# A helical minibinder against bacterial ribosomal protein uS11

Target, small ribosomal subunit protein uS11: MVTTEKTTPTKKKKSKFQPRLLKGRGQAHIKSTYNNTIVSISDMNGNVICWSTSGRCGFKSAKKSTPYAAGVVVKTIAPQAKEAGIKEVDVLVRGIGPAREAAMRALAANGIQIVSIKDVTPVPHNGCRPKKPRRV

Starting binder, 68 residues: PSYYEELYKDFIDFLEMEIEFIEPKNGLERFIKIIKRFQKYFKLFSKEQLDKIKELIDKAITKAKRLQ

The predicted pose of the binder on its target:
Amino acid sequence: MVTTEKTTPTKKKKSKFQPRLLKGRGQAHIKSTYNNTIVSISDMNGNVICWSTSGRCGFKSAKKSTPYAAGVVVKTIAPQAKEAGIKEVDVLVRGIGPAREAAMRALAANGIQIVSIKDVTPVPHNGCRPKKPRRV
Amino acid sequence: PSYYEELYKDFIDFLEMEIEFIEPKNGLERFIKIIKRFQKYFKLFSKEQLDKIKELIDKAITKAKRLQ
């Protein structure tokens, strides 16, 4: 089923969507959790255009946080973002792990240029006390 | 209540992520747009699930007021 009604009728600015003048700058939000990777793409005005998660892409449990799953998530949403006129994004990431790098690489591979990367992982307030990581 | 449990869980994670990214300029507006877009699915959710979504809406409102 192939539809092009995304160009349609409600004066949504879709494929003439975004006039060429300023676009297609947007934001990509990437969060990597222990059992999921979540990516959303929005415009600079805050309108979330599309989002998905590795769970939505069919991955289970531990595989949801893998670099491969992150790539599939981006591959799922990038066409929608490009149809909305997004050509470049500021990436805001939260969480640590290889999945976030894979998501960023996948953005570029799907034709969305990364303009900047900002890690917005919050510093824990009461996390000032040192904790010994268990590296076993 | 487990049939659509995966959709619900992923949506909750998405909302929690978007709360973390709320900005002074358009933060609450963006969050509300997301909620409106997904309202059609809310009839598929249990009361407990809807209560969690309401909790997240309140959290977003509180953060947006703090950022002003």
């Amino acid at each position: 089923m192939v539809t092009t009604e995304k160009t349609t009728p409600t004066k949504k600015k879709k494929s003439k969507f975004q006039p060429r003048l300023l676009k297609g700058r947007g934001q990509a939000h990437i969060k990597s959790t222990y059992n999921n990777t979540i990516v959303s793409i929005s415009d600079m005005n805050g309108n979330v255009i599309c989002w998905s998660t590795s769970g939505r892409c069919g991955f289970k449990s531990a595989k949801k946080s893998t670099p491969y799953a992150a790539g599939v998530v981006v591959k799922t949403i990038a066409p929608q973002a490009k149809e909305a006129g997004i050509k470049e994004v500021d990436v805001l990431v939260r969480g640590i792990g290889p999945a976030r790098e894979a998501a960023m690489r996948a953005l570029a591979a799907n034709g969305i240029q990364i303009v900047s990367i900002k890690d917005v992982t919050p510093v824990p307030h009461n996390g000032c006390r040192p904790k010994k990581p268990r590296r076993v | 209540p487990s049939y659509y449990e995966e959709l619900y869980k992923d949506f909750i994670d998405f909302l929690e992520m978007e709360i973390e990214f709320i900005e002074p300029k358009n933060g609450l507006e963006r969050f509300i747009k997301i909620i409106k877009r997904f309202q059609k699915y809310f009839k598929l959710f249990s009361k407990e699930q809807l209560d969690k979504i309401k909790e997240l809406i309140d959290k977003a409102i509180t953060k947006a007021k703090r950022l002003q």

The site on uS11 consists mostly of strand residues, including His29, Lys31, Ile38, Ser40, Ser42, Trp51, Leu92 and Arg94. A loop carrying Asn45 to Val48 and a helix carrying Gly55 and Arg56 border them. The binder meets this surface with its first two helices.

Every structure described here, and every gain, loss or lack of change, is a computational estimate rather than a measurement. Each mutant is compared with its parent, the best design up to that point, which stays in place unless a mutant improves on it. Mutations always refer to the binder.

## The faces of helices 1 and 2

With p.Phe14Lys, binding is predicted to weaken. In the parent, Phe14 of helix 1 rests against the target's Ile38, Ser40 and Trp51, a largely nonpolar patch well suited to an aromatic ring. The mutant cannot be placed reliably on the target, so its contacts are unknown. A reasonable inference is that lysine gives up the ring's packing and brings a charge that is costly to bury.

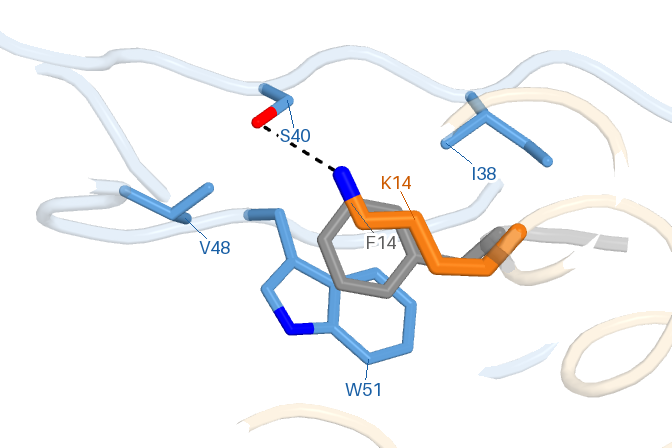
The p.Phe14Lys mutation beside target Ile38, Ser40, Val48 and Trp51, with the old side chain in gray, the new one in orange and target residues in blue. Dashes in these pictures mark polar contacts in a single prediction; the text counts only contacts that most of the models share.

Versus the parent, p.Phe14Met/p.Glu23Ala is probably the weaker binder. Methionine keeps position 14 nonpolar but replaces a flat, rigid ring with a flexible chain. Alanine removes a loop glutamate that only grazes target Leu92. Again the model finds no dependable binding arrangement. Lost ring packing is a plausible cause, but the effects of the two mutations cannot be separated.

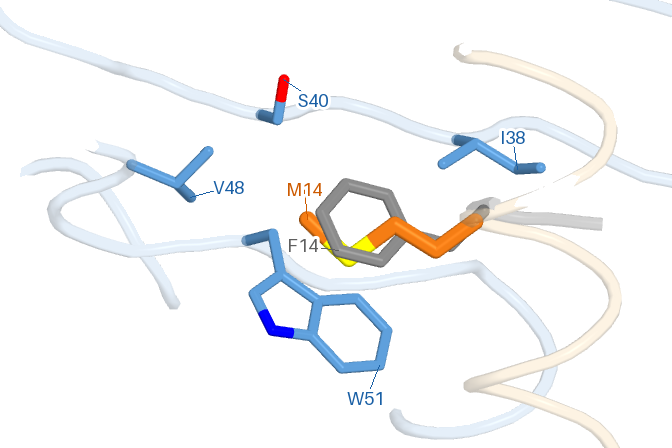
The p.Phe14Met mutation with target Ile38, Ser40, Val48 and Trp51.

For p.Ile34Val, the computed effect on binding is neutral. Ile34 of helix 2 packs against target Val48, whereas valine, shorter by a methyl group, hardly reaches it. This contact apparently tolerates some loosening. The parent keeps its isoleucine.

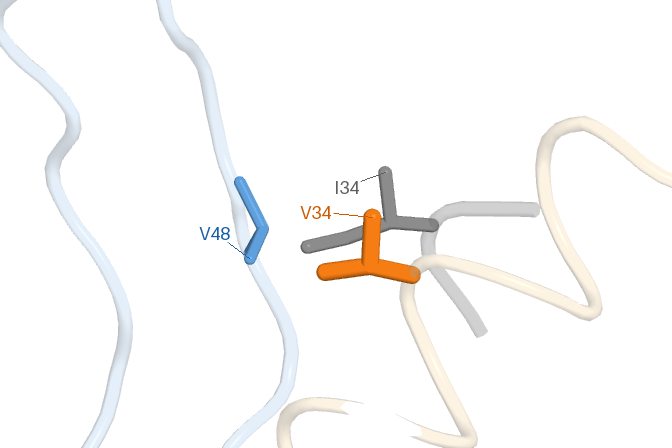
The p.Ile34Val mutation opposite target Val48.

With p.Phe14Met/p.Arg30Leu, predicted binding falls sharply. The parent's Arg30, on helix 2, hydrogen-bonds to target Gln27 and Ser42 and lies against Gly46. A leucine side chain cannot make such bonds, and the mutant's position on the target is uncertain. The drop is larger than when methionine 14 is paired with alanine 23, which suggests that Arg30 matters, although its replacement is not tested alone.

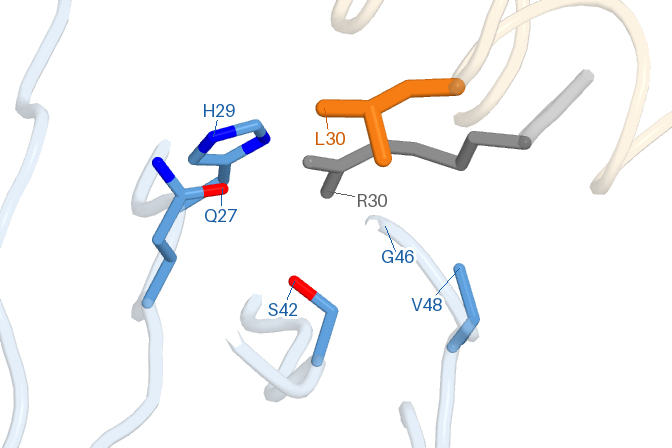
The p.Arg30Leu mutation among target Gln27, His29, Ser42, Gly46 and Val48.

## Around Arg56 and Trp51

Compared with the parent, p.Leu7Glu is probably the stronger binder. Leu7, early in helix 1, merely brushes target Arg56. Glutamate forms a salt bridge with it, so the gain likely comes from giving a positively charged side chain a complementary partner. This mutant becomes the parent.

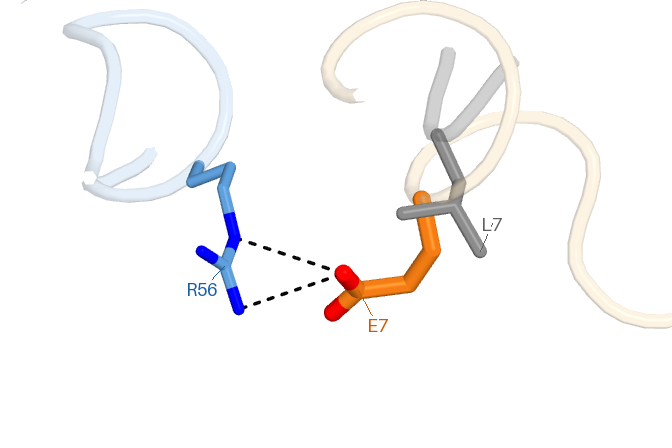
The p.Leu7Glu mutation next to target Arg56.

The prediction for p.Phe14Met/p.Arg30His is unfavorable. In the current parent, Phe14 contacts target Ile38, Ser40, Val48 and Trp51; methionine retains only Ile38 and Trp51. Arg30 now hydrogen-bonds to target His29, Ser42 and the backbone of Gly46. Histidine keeps the backbone bond and packs against His29 and Gly46, but loses the bonds to His29 and Ser42. Both positions thus engage the target less fully, and either or both could account for the decline.

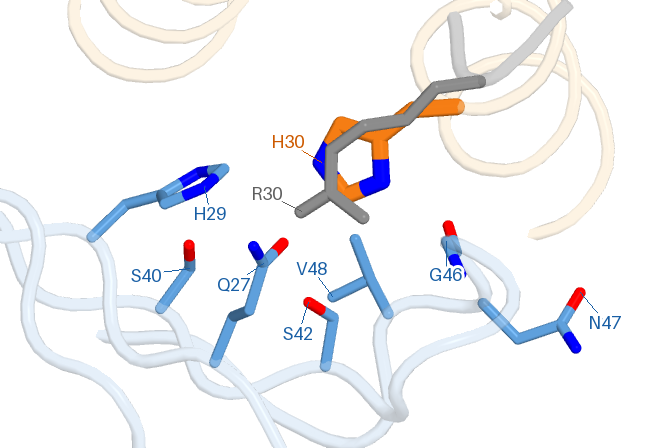
The p.Arg30His mutation with target Gln27, His29, Ser40, Ser42, Gly46, Asn47 and Val48.

With p.Phe11Tyr, modelled binding holds steady. Phe11 of helix 1 packs on target Trp51, and tyrosine does the same. The ring appears to provide the contact, while the added hydroxyl finds no evident role. Phenylalanine is retained.

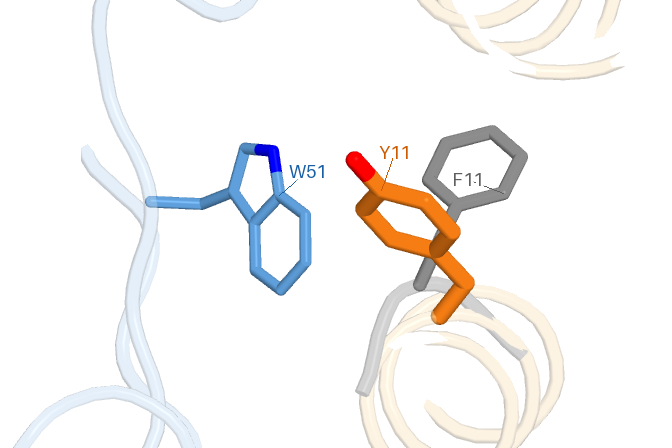
The p.Phe11Tyr mutation against target Trp51.

Next to the parent, p.Asp13Tyr/p.Phe38Tyr is probably an equally good binder. On helix 1, Asp13 hydrogen-bonds to target Asn36 and touches Ile38; tyrosine preserves only the Ile38 contact. On helix 2, Tyr38 keeps the phenylalanine's packing on target Trp51 and adds a hydrogen bond to it. A loss and a gain may cancel, or both may be minor. Neither mutation is carried forward.

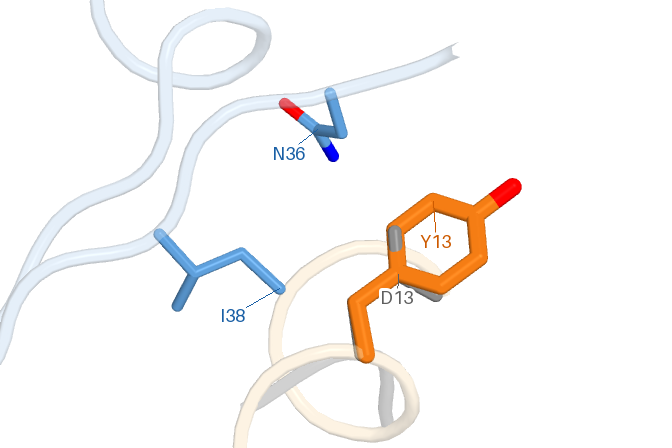
The p.Asp13Tyr mutation beside target Asn36 and Ile38.

For p.Asp10His/p.Asn26Gly, the computed verdict is favorable. Asp10 of helix 1 hydrogen-bonds to target Asn36, Thr53 and the backbone of Arg56, and packs against Trp51, Thr53, Gly55 and Arg56. Histidine gives up those bonds and lies against Trp51, Gly55 and Arg56. Loop position 26 has no lasting target contact as either residue.

The contacts do not readily explain the gain. An imidazole ring may suit the surface beside Trp51 better than a carboxylate, which is costly to strip of water, or glycine may ease the loop's conformation. Neither mutation can take the credit alone, and both enter the new parent.

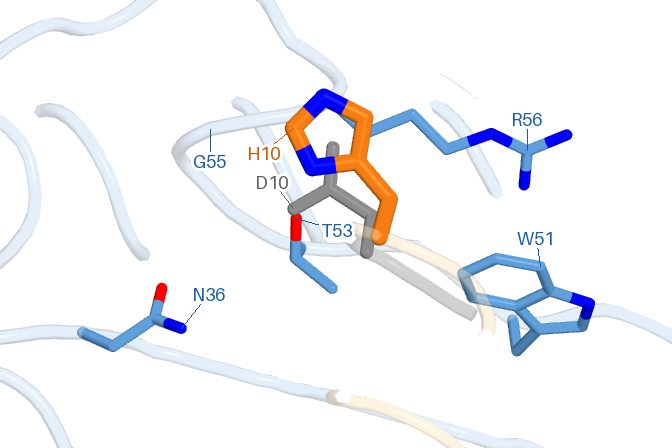
The p.Asp10His mutation among target Asn36, Trp51, Thr53, Gly55 and Arg56.

## Along helix 1

With p.Glu18Thr, binding is expected to weaken. Glu18 hydrogen-bonds to target His29 and Ser40, while threonine makes no persistent contact, presumably because it is too short. The binder's Arg30 also changes partners, trading its bond to target Ser42 for one to Ser40. That rearrangement apparently fails to compensate, and it shows how one mutation can reorganize the neighboring polar network.

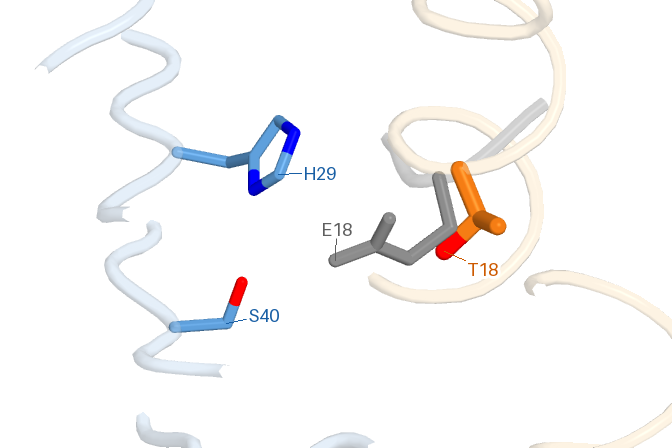
The p.Glu18Thr mutation facing target His29 and Ser40.

Versus the parent, p.Ile19Leu probably binds about as well. Neither isomer makes steady contact with the target. Elsewhere, the binder's Lys63 no longer sits close to the similarly charged target Arg94, but this brings no discernible benefit. Isoleucine stays.

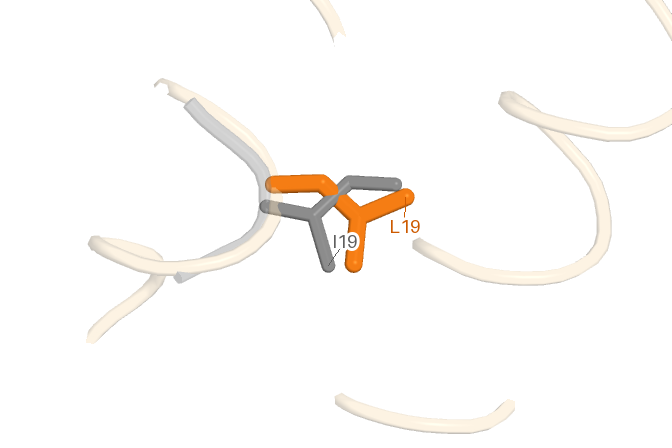
The p.Ile19Leu mutation, with no target residue near enough to draw.

The computed effect of p.Glu6Arg/p.Phe11Tyr is unfavorable. Position 11 packs on target Trp51 before and after, and position 6 has no stable target contact in either form, so direct contacts offer no explanation. Because p.Phe11Tyr alone is neutral in an earlier parent, suspicion falls on the charge reversal. An arginine at position 6 may be repelled at a distance by this basic target, whose Arg56 and Lys60 lie in that region.

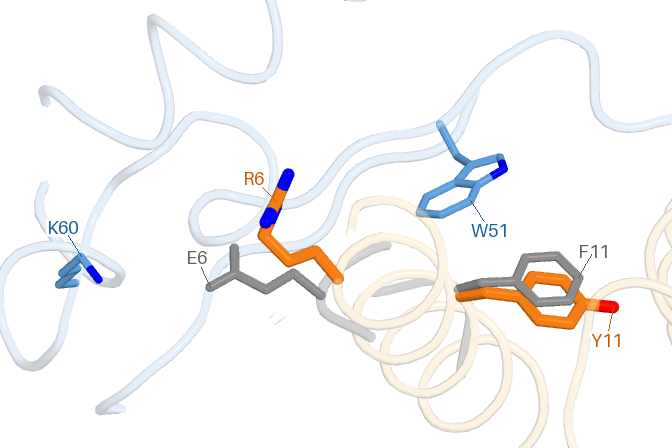
The p.Phe11Tyr and p.Glu6Arg mutations with target Trp51 and Lys60.

With p.Lys9Asn, predicted binding is essentially unchanged. Neither lysine nor asparagine engages the target consistently, and removing this positive charge has no clear effect. The parent keeps Lys9.

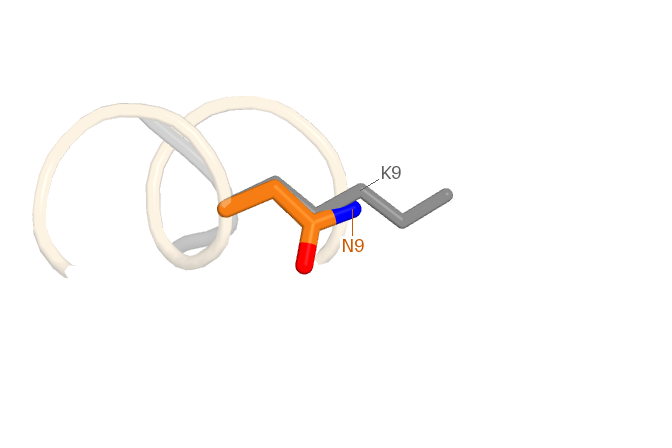
The p.Lys9Asn mutation, with no target residue close enough to show.

Set against the parent, p.Lys9Asn/p.Phe11Tyr is likely an equally good binder. Asn9 still has no regular partner, and Tyr11 preserves the packing on target Trp51. The binder's Arg37 loses a hydrogen bond to the backbone of target Ile49 without apparent cost. The pair is not adopted, but its tolerance of tyrosine in the same parent strengthens the case that arginine 6 causes the earlier decline.

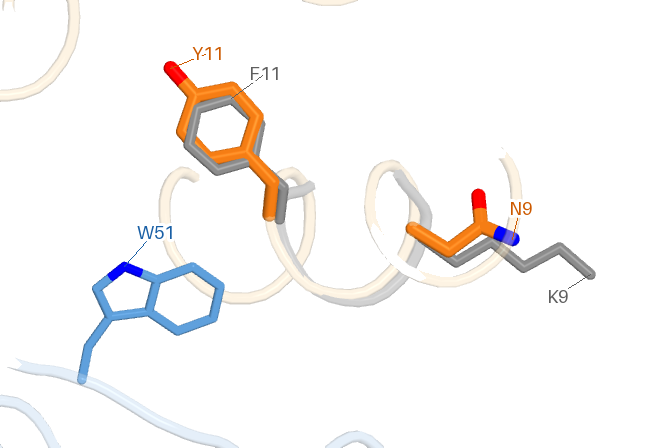
The p.Phe11Tyr and p.Lys9Asn mutations with target Trp51.

## Helix 3, the Arg56 contact and a binder loop

For p.Ala60Gly, the prediction is favorable. This helix 3 position makes no sustained target contact as alanine or glycine. The binder's Lys63 ceases to lie near target Arg94, which could relieve repulsion, but the same change accompanies p.Ile19Leu without a gain. Glycine also generally destabilizes helices, so the improvement lacks a secure explanation. The mutant becomes the parent.

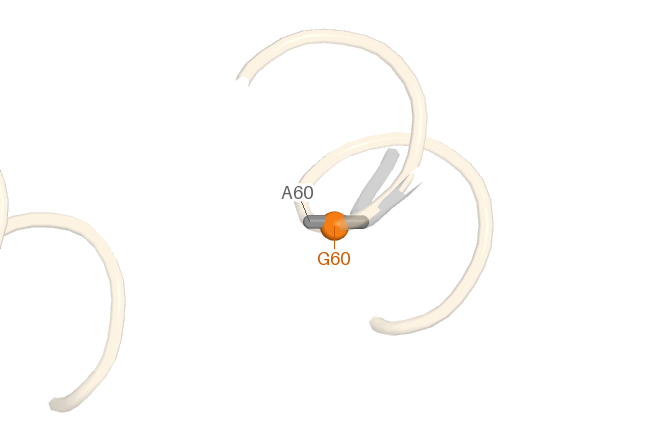
The p.Ala60Gly mutation, with no target residue within drawing range.

With p.Glu7His, modelled binding weakens. The salt bridge from Glu7 to target Arg56 disappears, and histidine only skims the arginine, much as the original leucine does. Taken together, the three residues suggest that this position benefits from negative charge and that a polar ring is no substitute. Glu7 is kept.

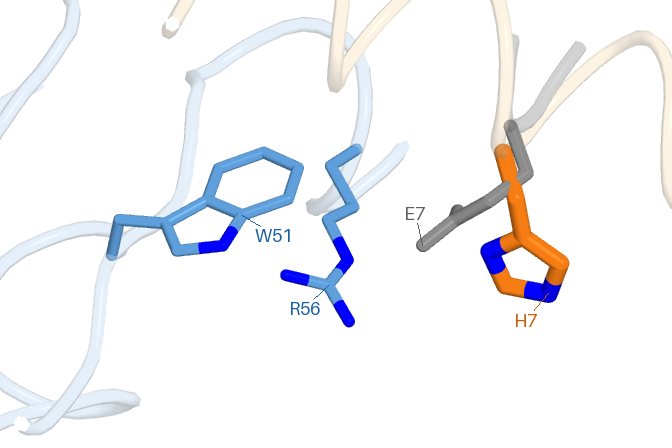
The p.Glu7His mutation near target Trp51 and Arg56.

Relative to the parent, p.Ser46Thr probably binds equally well. Neither residue at this loop position has a steady contact with the target, so the extra methyl group has little opportunity to matter. Serine remains.

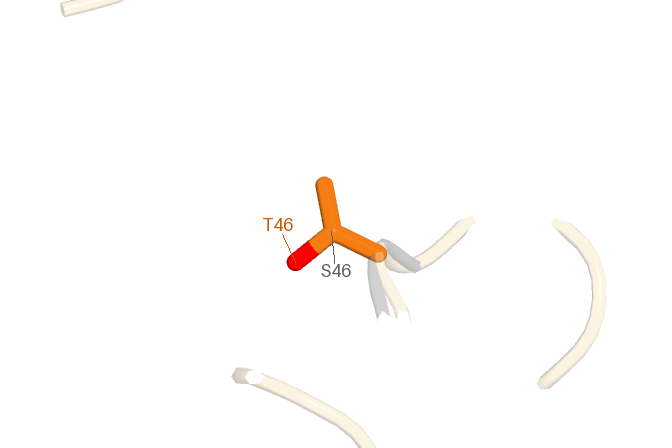
The p.Ser46Thr mutation, with the old binder laid onto the new pose and no target residue near enough to draw.

## What uS11 asks of a binder

The best design carries p.Leu7Glu/p.Asp10His/p.Asn26Gly/p.Ala60Gly. It is predicted to bind far better than the starting design, and its interface is modelled with confidence.

Its sequence is: PSYYEEEYKHFIDFLEMEIEFIEPKGGLERFIKIIKRFQKYFKLFSKEQLDKIKELIDKGITKAKRLQ

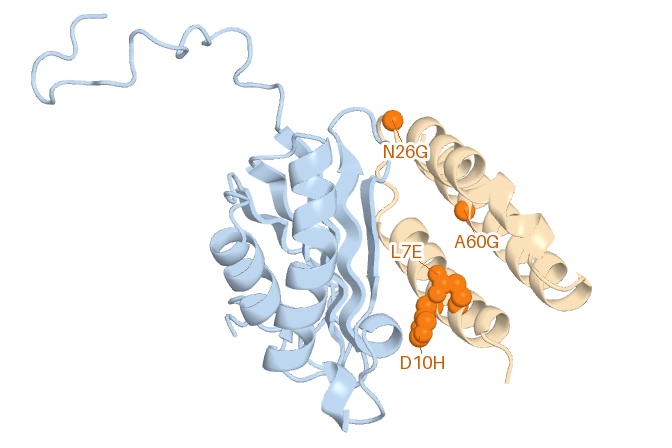
The whole final complex, with the target in pale blue, the binder in pale orange and the side chains that differ from the start as orange spheres.

The predictions favor an aromatic core over the target's Trp51 and Val48. Binder Phe14 contacts both, and every mutant that replaces it fares worse, although methionine appears only alongside other mutations. Phe11 and Phe38 add rings against Trp51, and position 11 accepts tyrosine. His10 also lies there, though its benefit cannot be separated from that of Gly26. Position 34 tolerates either isoleucine or valine beside Val48. Further along helix 1, Met17 covers target His29, Lys31 and Ile38, and Phe21 settles among His29, Ile30, Leu92, Val93, Arg94 and Val120; neither is tested by mutation.

Around this core, the predictions favor long polar side chains and complementary charge. Glu7 pairs with target Arg56, and Glu18 reaches His29 and Ser40. Arg30 bonds to Ser42 and appears worth keeping, on the evidence of double mutants. The untested Glu20 forms salt bridges with target Lys31 and Arg94, while binder Lys33 and Arg37 bond to the target backbone at Asn45 and at Val48 and Ile49, respectively.

The changes to avoid, according to the predictions, are a lysine in place of the ring at position 14, a short side chain such as threonine at 18, loss of the acid at 7, and probably a positive charge at 6 or removal of the arginine at 30. The substitutions tried at positions 9, 19 and 46 make little computed difference. Gly60 is favored without a clear structural reason and is best treated as particular to this design.